# Reading the interface of a minibinder against a Rhodopirellula transmembrane protein

The starting design is a 63-residue minibinder that lays two helices against a transmembrane protein from Rhodopirellula. All structures and binding outcomes here are computer predictions, not measurements.

Target sequence, possibly a single domain: MVDVFAKTPRYVLKDGANPTGPPVISAAADPHSVVIHGFSDKPDYDVFVSASSLELTPYPLVKGFLKNQCELDTDVLRLIVLDPVSPTQACLDATTLQAVLEALRIGSKSVPVSHRLRRDPSSSGYRIEPIACSSPASPLS

Starting binder: SEREREIRIIRDLLDDFREELAELDRAAADGAGGGSDDDDDMREHLRRWIRMYEERLRELEAA

Here is the predicted structure of the unmutated complex.
């Protein structure tokens, strides 16, 4: 397995009451995913804000929020995208909310990249692909 | 009620935000190199959201 790491996200961007995230295309075999955009630092969320037409507000990722989200319906895959640069970026790296919670609890500045989101050329949505080692195909493929 | 549920949610959020801010303040007071630009930005946002939730809570409790 190739280990890919990214900076631990510290912020999300809210559009009103809810964090923003990429629109996700649900497959029949994987219908329940919740994905939000995450940012490690102010320069990173400033880049995304400048590329967005929305009025976005930075919101700190505190451990209690993450714990509450992770305790919700465990049948739902909860991911956070790692430092996206624009709402239309073709390929996104992501990790689980649980991995972020664990990183914050131990003070780690990095998280493993566990998923990739790829923009579907026929729509505006993204497909979620788990990251395996560089050899084997995803079980979903 | 929906109003009572919102009050409980906001109180829990405030507790979380205040704890994170307190952790940052303790690290800075211990002289562990606190005061980085990243930590300053985080403290600024934590204080801003605490004030917003405190104001929202006052509005809800006044009804």
């Amino acid at each position: 397995m190739v280990d890919v790491f990214a900076k631990t996200p510290r912020y999300v961007l809210k559009d009103g009451a809810n964090p923003t995230g990429p629109p996700v295309i649900s497959a029949a075999a994987d219908p329940h995913s919740v994905v939000i955009h995450g940012f490690s630092d102010k320069p990173d969320y400033d880049v995304f804000v400048s590329a967005s037409s929305l009025e976005l507000t930075p919101y700190p990722l505190v451990k209690g929020f993450l714990k509450n989200q992770c305790e919700l319906d465990t049948d739902v895959l909860r991911l956070i995208v790692l430092d996206p640069v624009s709402p239309t970026q073709a390929c996104l790296d992501a990790t689980t909310l649980q991995a972020v919670l664990e990183a914050l609890r131990i003070g780690s500045k990095s998280v493993p990249v566990s998923h990739r989101l790829r923009r579907d050329p026929s729509s505006s949505g993204y497909r979620i692909e788990p990251i395996a080692c560089s050899s084997p195909a995803s079980p979903l493929s | 009620s929906e109003r009572e549920r919102e009050i409980r949610i906001i109180r829990d959020l405030l507790d979380d935000f205040r704890e994170e801010l307190a952790e940052l303040d303790r690290a800075a007071a211990d002289g562990a190199g606190g005061g980085s630009d990243d930590d300053d930005d985080m403290r600024e946002h934590l204080r801003r959201w605490i004030r917003m939730y405190e104001e929202r809570l006052r509005e809800l409790e006044a009804a």

The binder's first helix rests D16, F17 and E20 on target V62, while E20 and E23 form salt bridges with target K63. Its second helix sets M42, H45, L46 and W49 around target P60, with D41 hydrogen-bonded to target Y11 and Y45, and Y53 to target Y59.

Each variant edits the baseline, the best design so far. Edited positions always belong to the binder.

## 1. E20M and Y53F

With E to M at position 20 and Y to F at position 53, predicted binding is greatly impaired. The model cannot place the binder reliably. Methionine cannot keep the salt bridge to target K63, and phenylalanine lacks the hydroxyl that bonded to target Y59; either loss could matter.

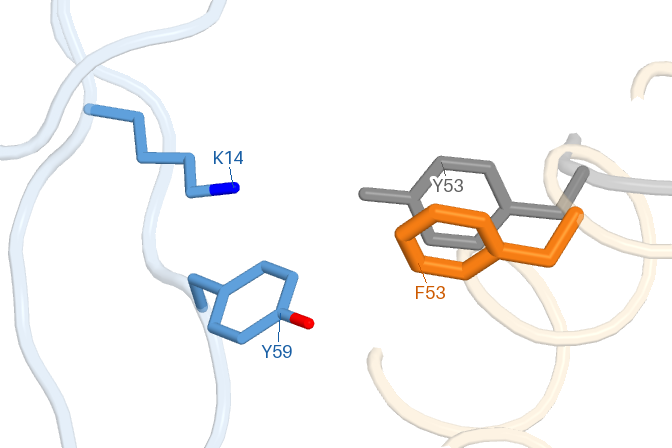
Y53F near target K14 and Y59, with the old side chain gray, the new one orange and target residues blue. Each close-up shows one of several predicted models, with close polar atoms joined by dashes; only those that persist from model to model count as bonds in the text.

## 2. L46R and W49Y

Placed in the baseline, L to R at position 46 and W to Y at position 49 shift predicted binding sharply downward. No dependable pose emerges. Both original residues covered target P60, and W49 also hydrogen-bonded to the backbone of target P58. A charge and a smaller ring may suit this nonpolar patch poorly.

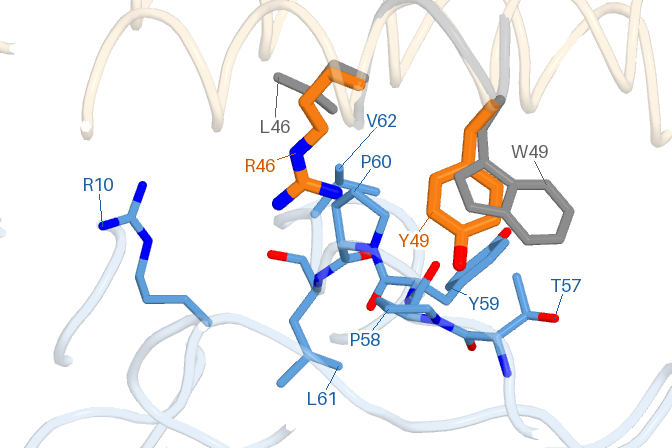
L46R and W49Y, overlaid on the baseline pose, near target P58, Y59 and P60.

## 3. H45I and W49L

For H to I at position 45 and W to L at position 49, the binding outlook is likely very negative. The binder's placement becomes uncertain. The original rings lay along target P58–P60, and their aliphatic replacements offer neither flat faces nor side-chain hydrogen bonds, which may explain the drop.

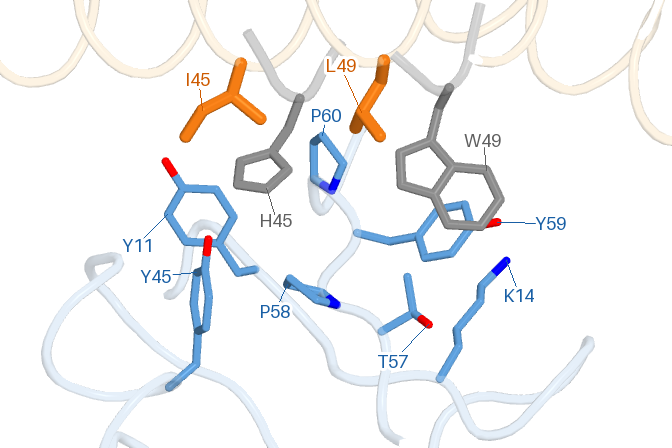
H45I and W49L near target Y11, Y45 and P58–P60.

## 4. E23D and Y53S

E to D at position 23 and Y to S at position 53 are predicted to weaken binding considerably. Neither new residue holds a steady contact: aspartate seems too short to reach target K63, and serine too small to reach target Y59. Binder D16 also leaves target G64.

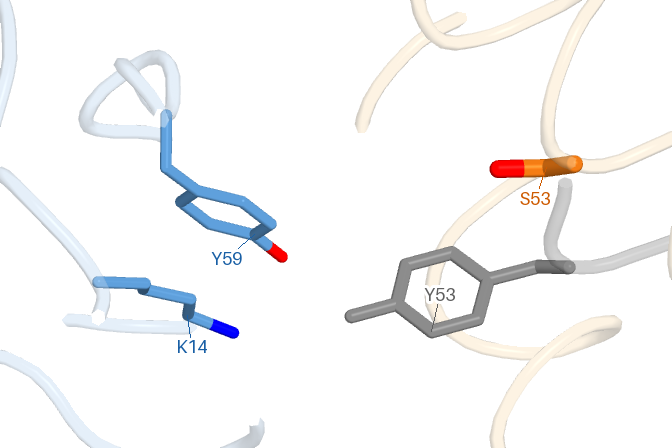
Y53S near target K14 and Y59.

## 5. D41S and Y53E

Under D to S at position 41 and Y to E at position 53, modelled binding is much worse. The pose is unresolved. Serine may not replace aspartate's hydrogen bonds to target Y11 and Y45, while glutamate has no ring to lay against target Y59.

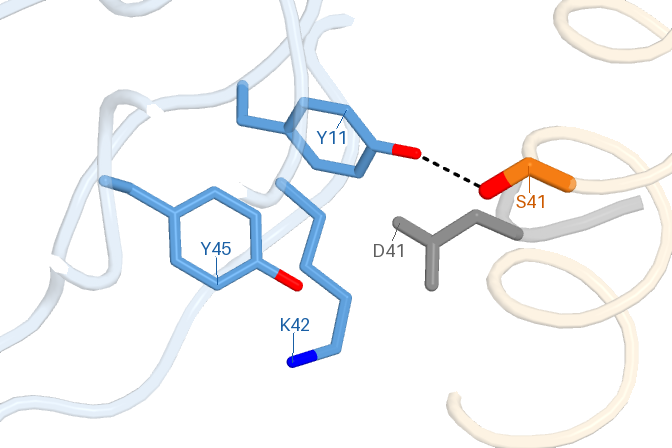
D41S near target Y11, K42 and Y45.

## 6. E20F and L46N

With E to F at position 20 and L to N at position 46, predicted binding is impaired. F20 turns from target V62 and K63 to target Y11 and P60, which polar N46 only grazes. Binder I9 and L13 gain contacts around target G64, F65 and N68, but these apparently cannot offset the losses, which include both salt bridges to target K63 and M42's contact with target R10.

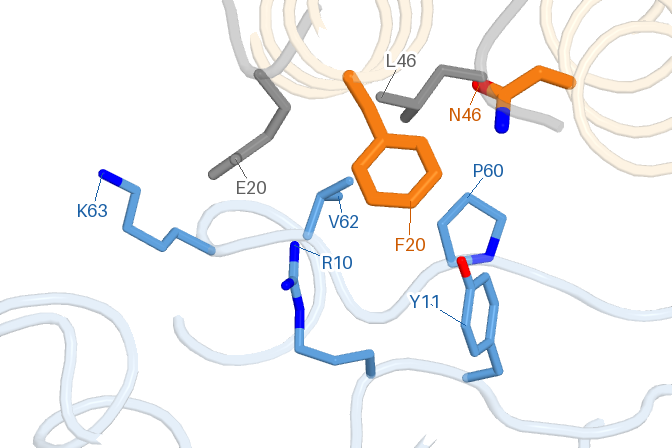
E20F and L46N near target Y11, P60, V62 and K63.

## 7. M42Q and L46I

M to Q at position 42 and L to I at position 46 move predicted binding strongly in the unfavorable direction. No pose can be trusted. Glutamine makes the contact with target R10, Y11 and P60 more polar, while isoleucine branches nearer the backbone than leucine and may fit target P60 differently.

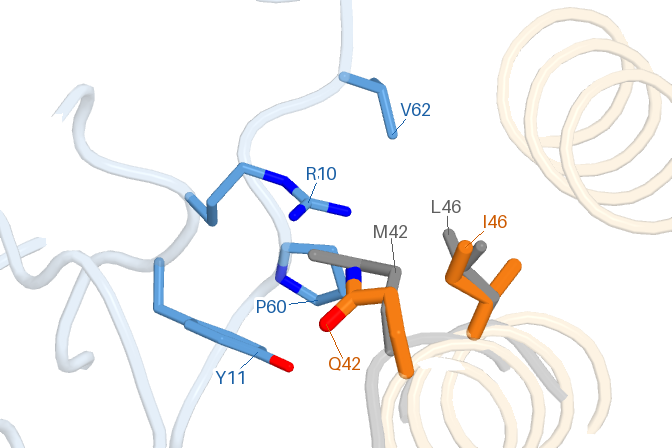
M42Q and L46I, overlaid on the baseline pose, near target R10, Y11 and P60.

## 8. M42K and Y53M

For M to K at position 42 and Y to M at position 53, the predicted outlook for binding is very poor. The binder finds no clear position. Lysine brings a positive charge toward target R10, possibly repelling it, and methionine cannot reproduce tyrosine's hydrogen bond to target Y59.

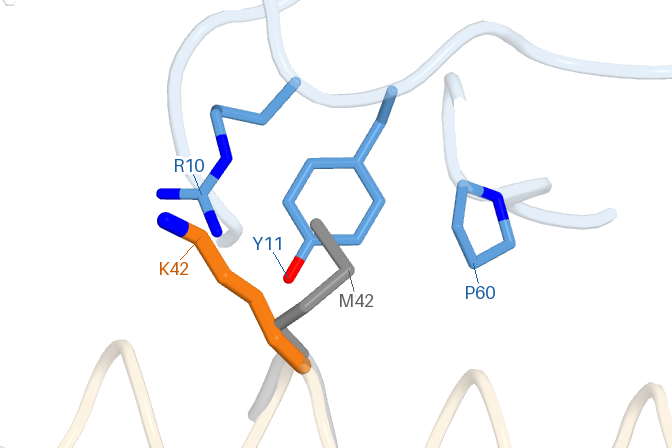
M42K, overlaid on the baseline pose, near target R10, Y11 and P60.

## 9. F17M and D41N

F to M at position 17 and D to N at position 41 are computed to weaken binding greatly. The model settles on no pose. F17 lay against target Y59 and V62, and D41 sat beside positively charged target K42. Both edits are fairly conservative, so the old contacts do not readily explain so large a drop.

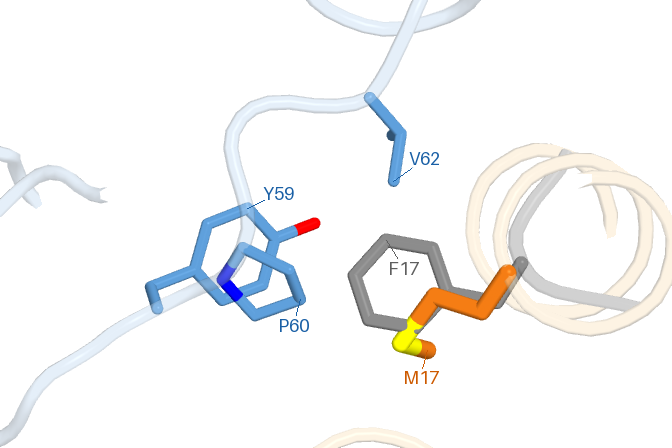
F17M near target Y59, P60 and V62.

## 10. F17E and E23F

Under F to E at position 17 and E to F at position 23, expected binding is far worse. The placement is again unreliable. A carboxylate now replaces the ring against target V62, and a ring replaces the carboxylate paired with target K63, plausibly mismatching both sites.

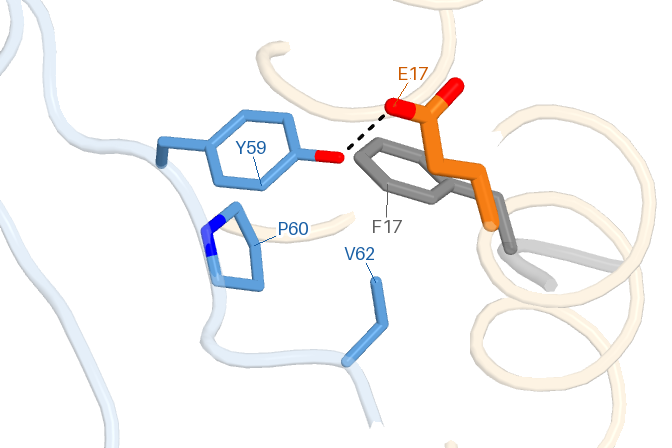
F17E near target Y59, P60 and V62.

## 11. F17M and M42I

With F to M at position 17 and M to I at position 42, predicted binding is severely impaired. No convincing pose forms. Both sites stay hydrophobic, so shape may be the issue: branched isoleucine might not follow methionine's path along target R10 and Y11. F17M could contribute as well.

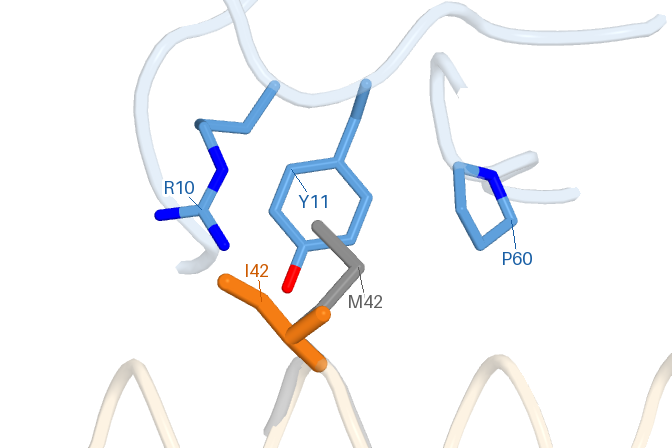
M42I, overlaid on the baseline pose, near target R10, Y11 and P60.

## 12. L13D and H45F

L to D at position 13 and H to F at position 45 shift predicted binding favorably. L13 only brushed target Y59, whereas D13 hydrogen-bonds to it. F45 gives up histidine's hydrogen bond to target Y45, but keeps target Y11, P58 and P60 and adds packing on target Y59.

Fuller engagement of that tyrosine may outweigh two other losses, binder D41 on target K42 and binder M42 on target P60. Neither edit can be credited alone, and both enter the baseline.

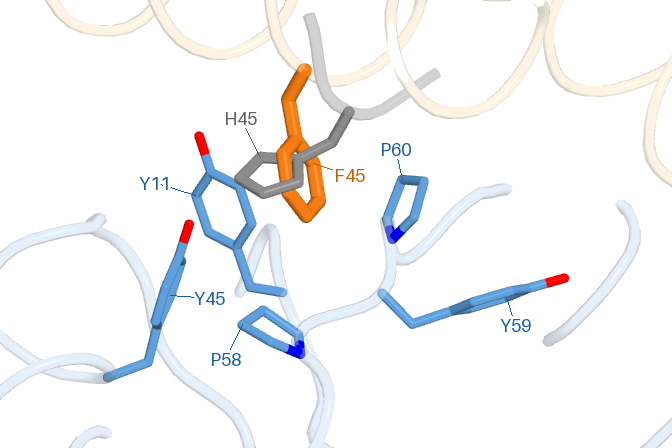
H45F near target Y11, Y45 and P58–P60.

## 13. F17I and E20M

For F to I at position 17 and E to M at position 20, the binding outlook is likely positive. F17 spanned target Y59, P60 and V62 in the baseline; I17 touches only the proline. M20 keeps target V62 and adds target P60, so nonpolar cover there may repay the loss of the E20 and E23 salt bridges to target K63. Binder D41 regains target K42, while W49 leaves target T57.

Both edits are carried forward. E20M also appeared in variant 1, so its effect may depend on its neighbors, or Y53F may have caused that drop.

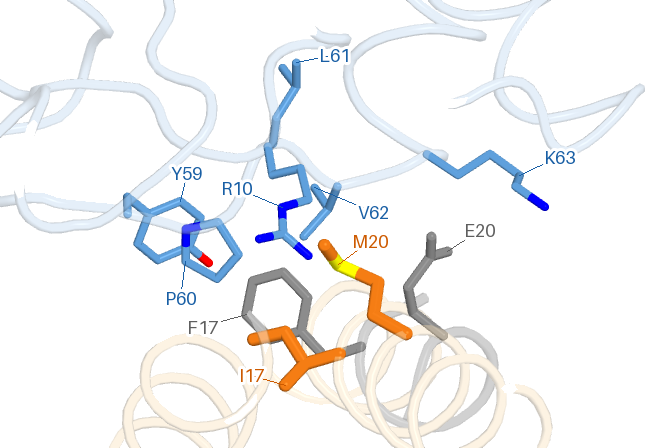
F17I and E20M near target Y59, P60, V62 and K63.

## 14. D16S and D38R

D to S at position 16 and D to R at position 38 are predicted to weaken binding markedly. The pose becomes uncertain. D16 lay on target V62 and hydrogen-bonded to the backbone of target G64, which serine may not reach. Arginine removes a like-charge pairing with target D41, but could meet repulsion from target R10 and K42.

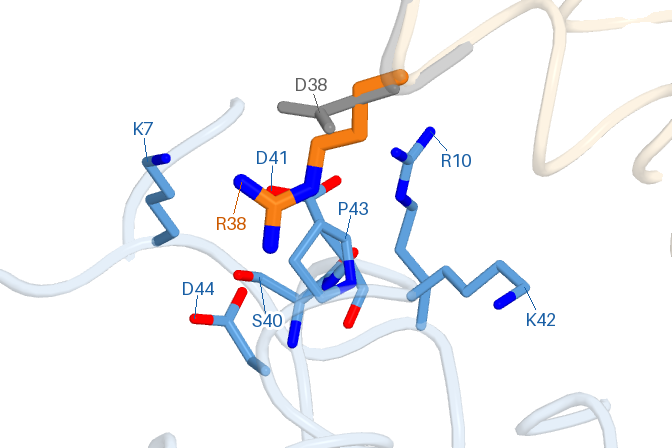
D38R, overlaid on the baseline pose, near target R10, D41 and K42.

## 15. M42Q and W49S

Under M to Q at position 42 and W to S at position 49, modelled binding is far worse. The binder shifts. Q42 trades packing on target R10 and Y11 for a hydrogen bond to that tyrosine, and S49 hardly reaches the target P60 that tryptophan covered. Binder M20, D39 and D41 lose target V62, R10 and K42 respectively, suggesting that the central packing holds the edges in place.

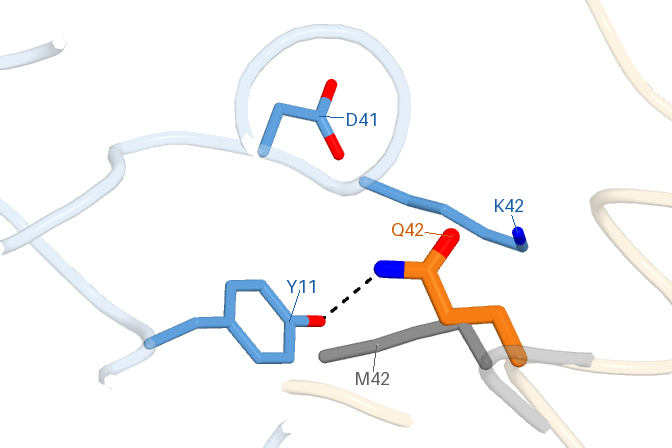
M42Q near target Y11, D41 and K42, with the old binder overlaid on the new pose.

## 16. F45W and Y53A

With F to W at position 45 and Y to A at position 53, predicted binding is heavily impaired. No reliable pose remains. Tryptophan may crowd the space between target Y11 and P58–P60, while alanine gives up both packing and hydrogen bonding to target Y59.

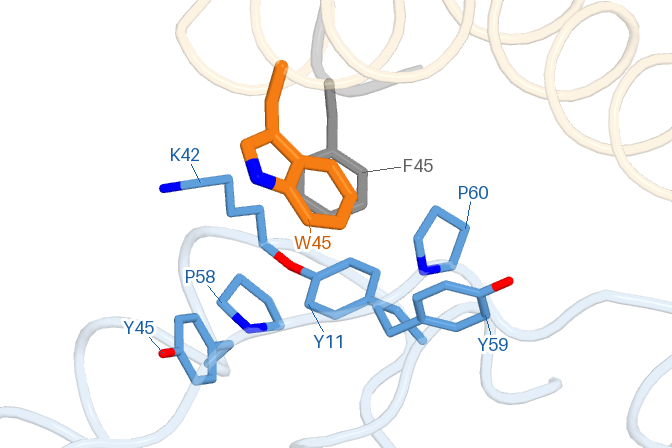
F45W near target Y11, Y45 and P58–P60.

## What the predictions favor

The best design is variant 13, carrying L13D, F17I, E20M and H45F. Its interface is modelled with confidence, and its predicted binding is far better than the starting design's.

Final binder: SEREREIRIIRDDLDDIREMLAELDRAAADGAGGGSDDDDDMREFLRRWIRMYEERLRELEAA

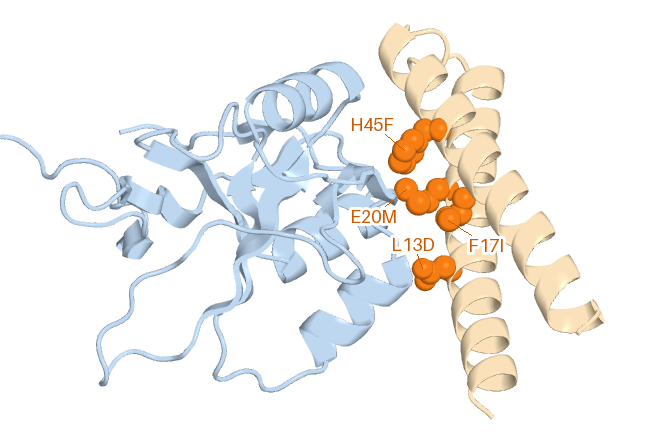
The final complex, with the target pale blue, the binder pale orange and changed side chains as orange spheres.

The predictions favor a nonpolar core over target Y59, P60 and V62: isoleucine at binder position 17, methionine at 20, leucine at 46, and aromatic rings at 45 (phenylalanine) and 49 (tryptophan). Methionine at 42 extends this packing to target R10 and Y11.

Around the core, they favor hydrogen-bonding side chains: binder D13 and Y53 for target Y59, and D16 for the backbone of target G64. Acidic side chains suit the rim, where binder E19, D39 and D41 meet target K63, R10 and K42, although the original salt bridges to target K63 appear dispensable.

The predictions argue against charged or small polar residues in the core, and against replacing binder M42, L46, W49 or Y53. Every variant altering one of these four fares worse, though each carries two edits, so the case against any single edit remains an inference.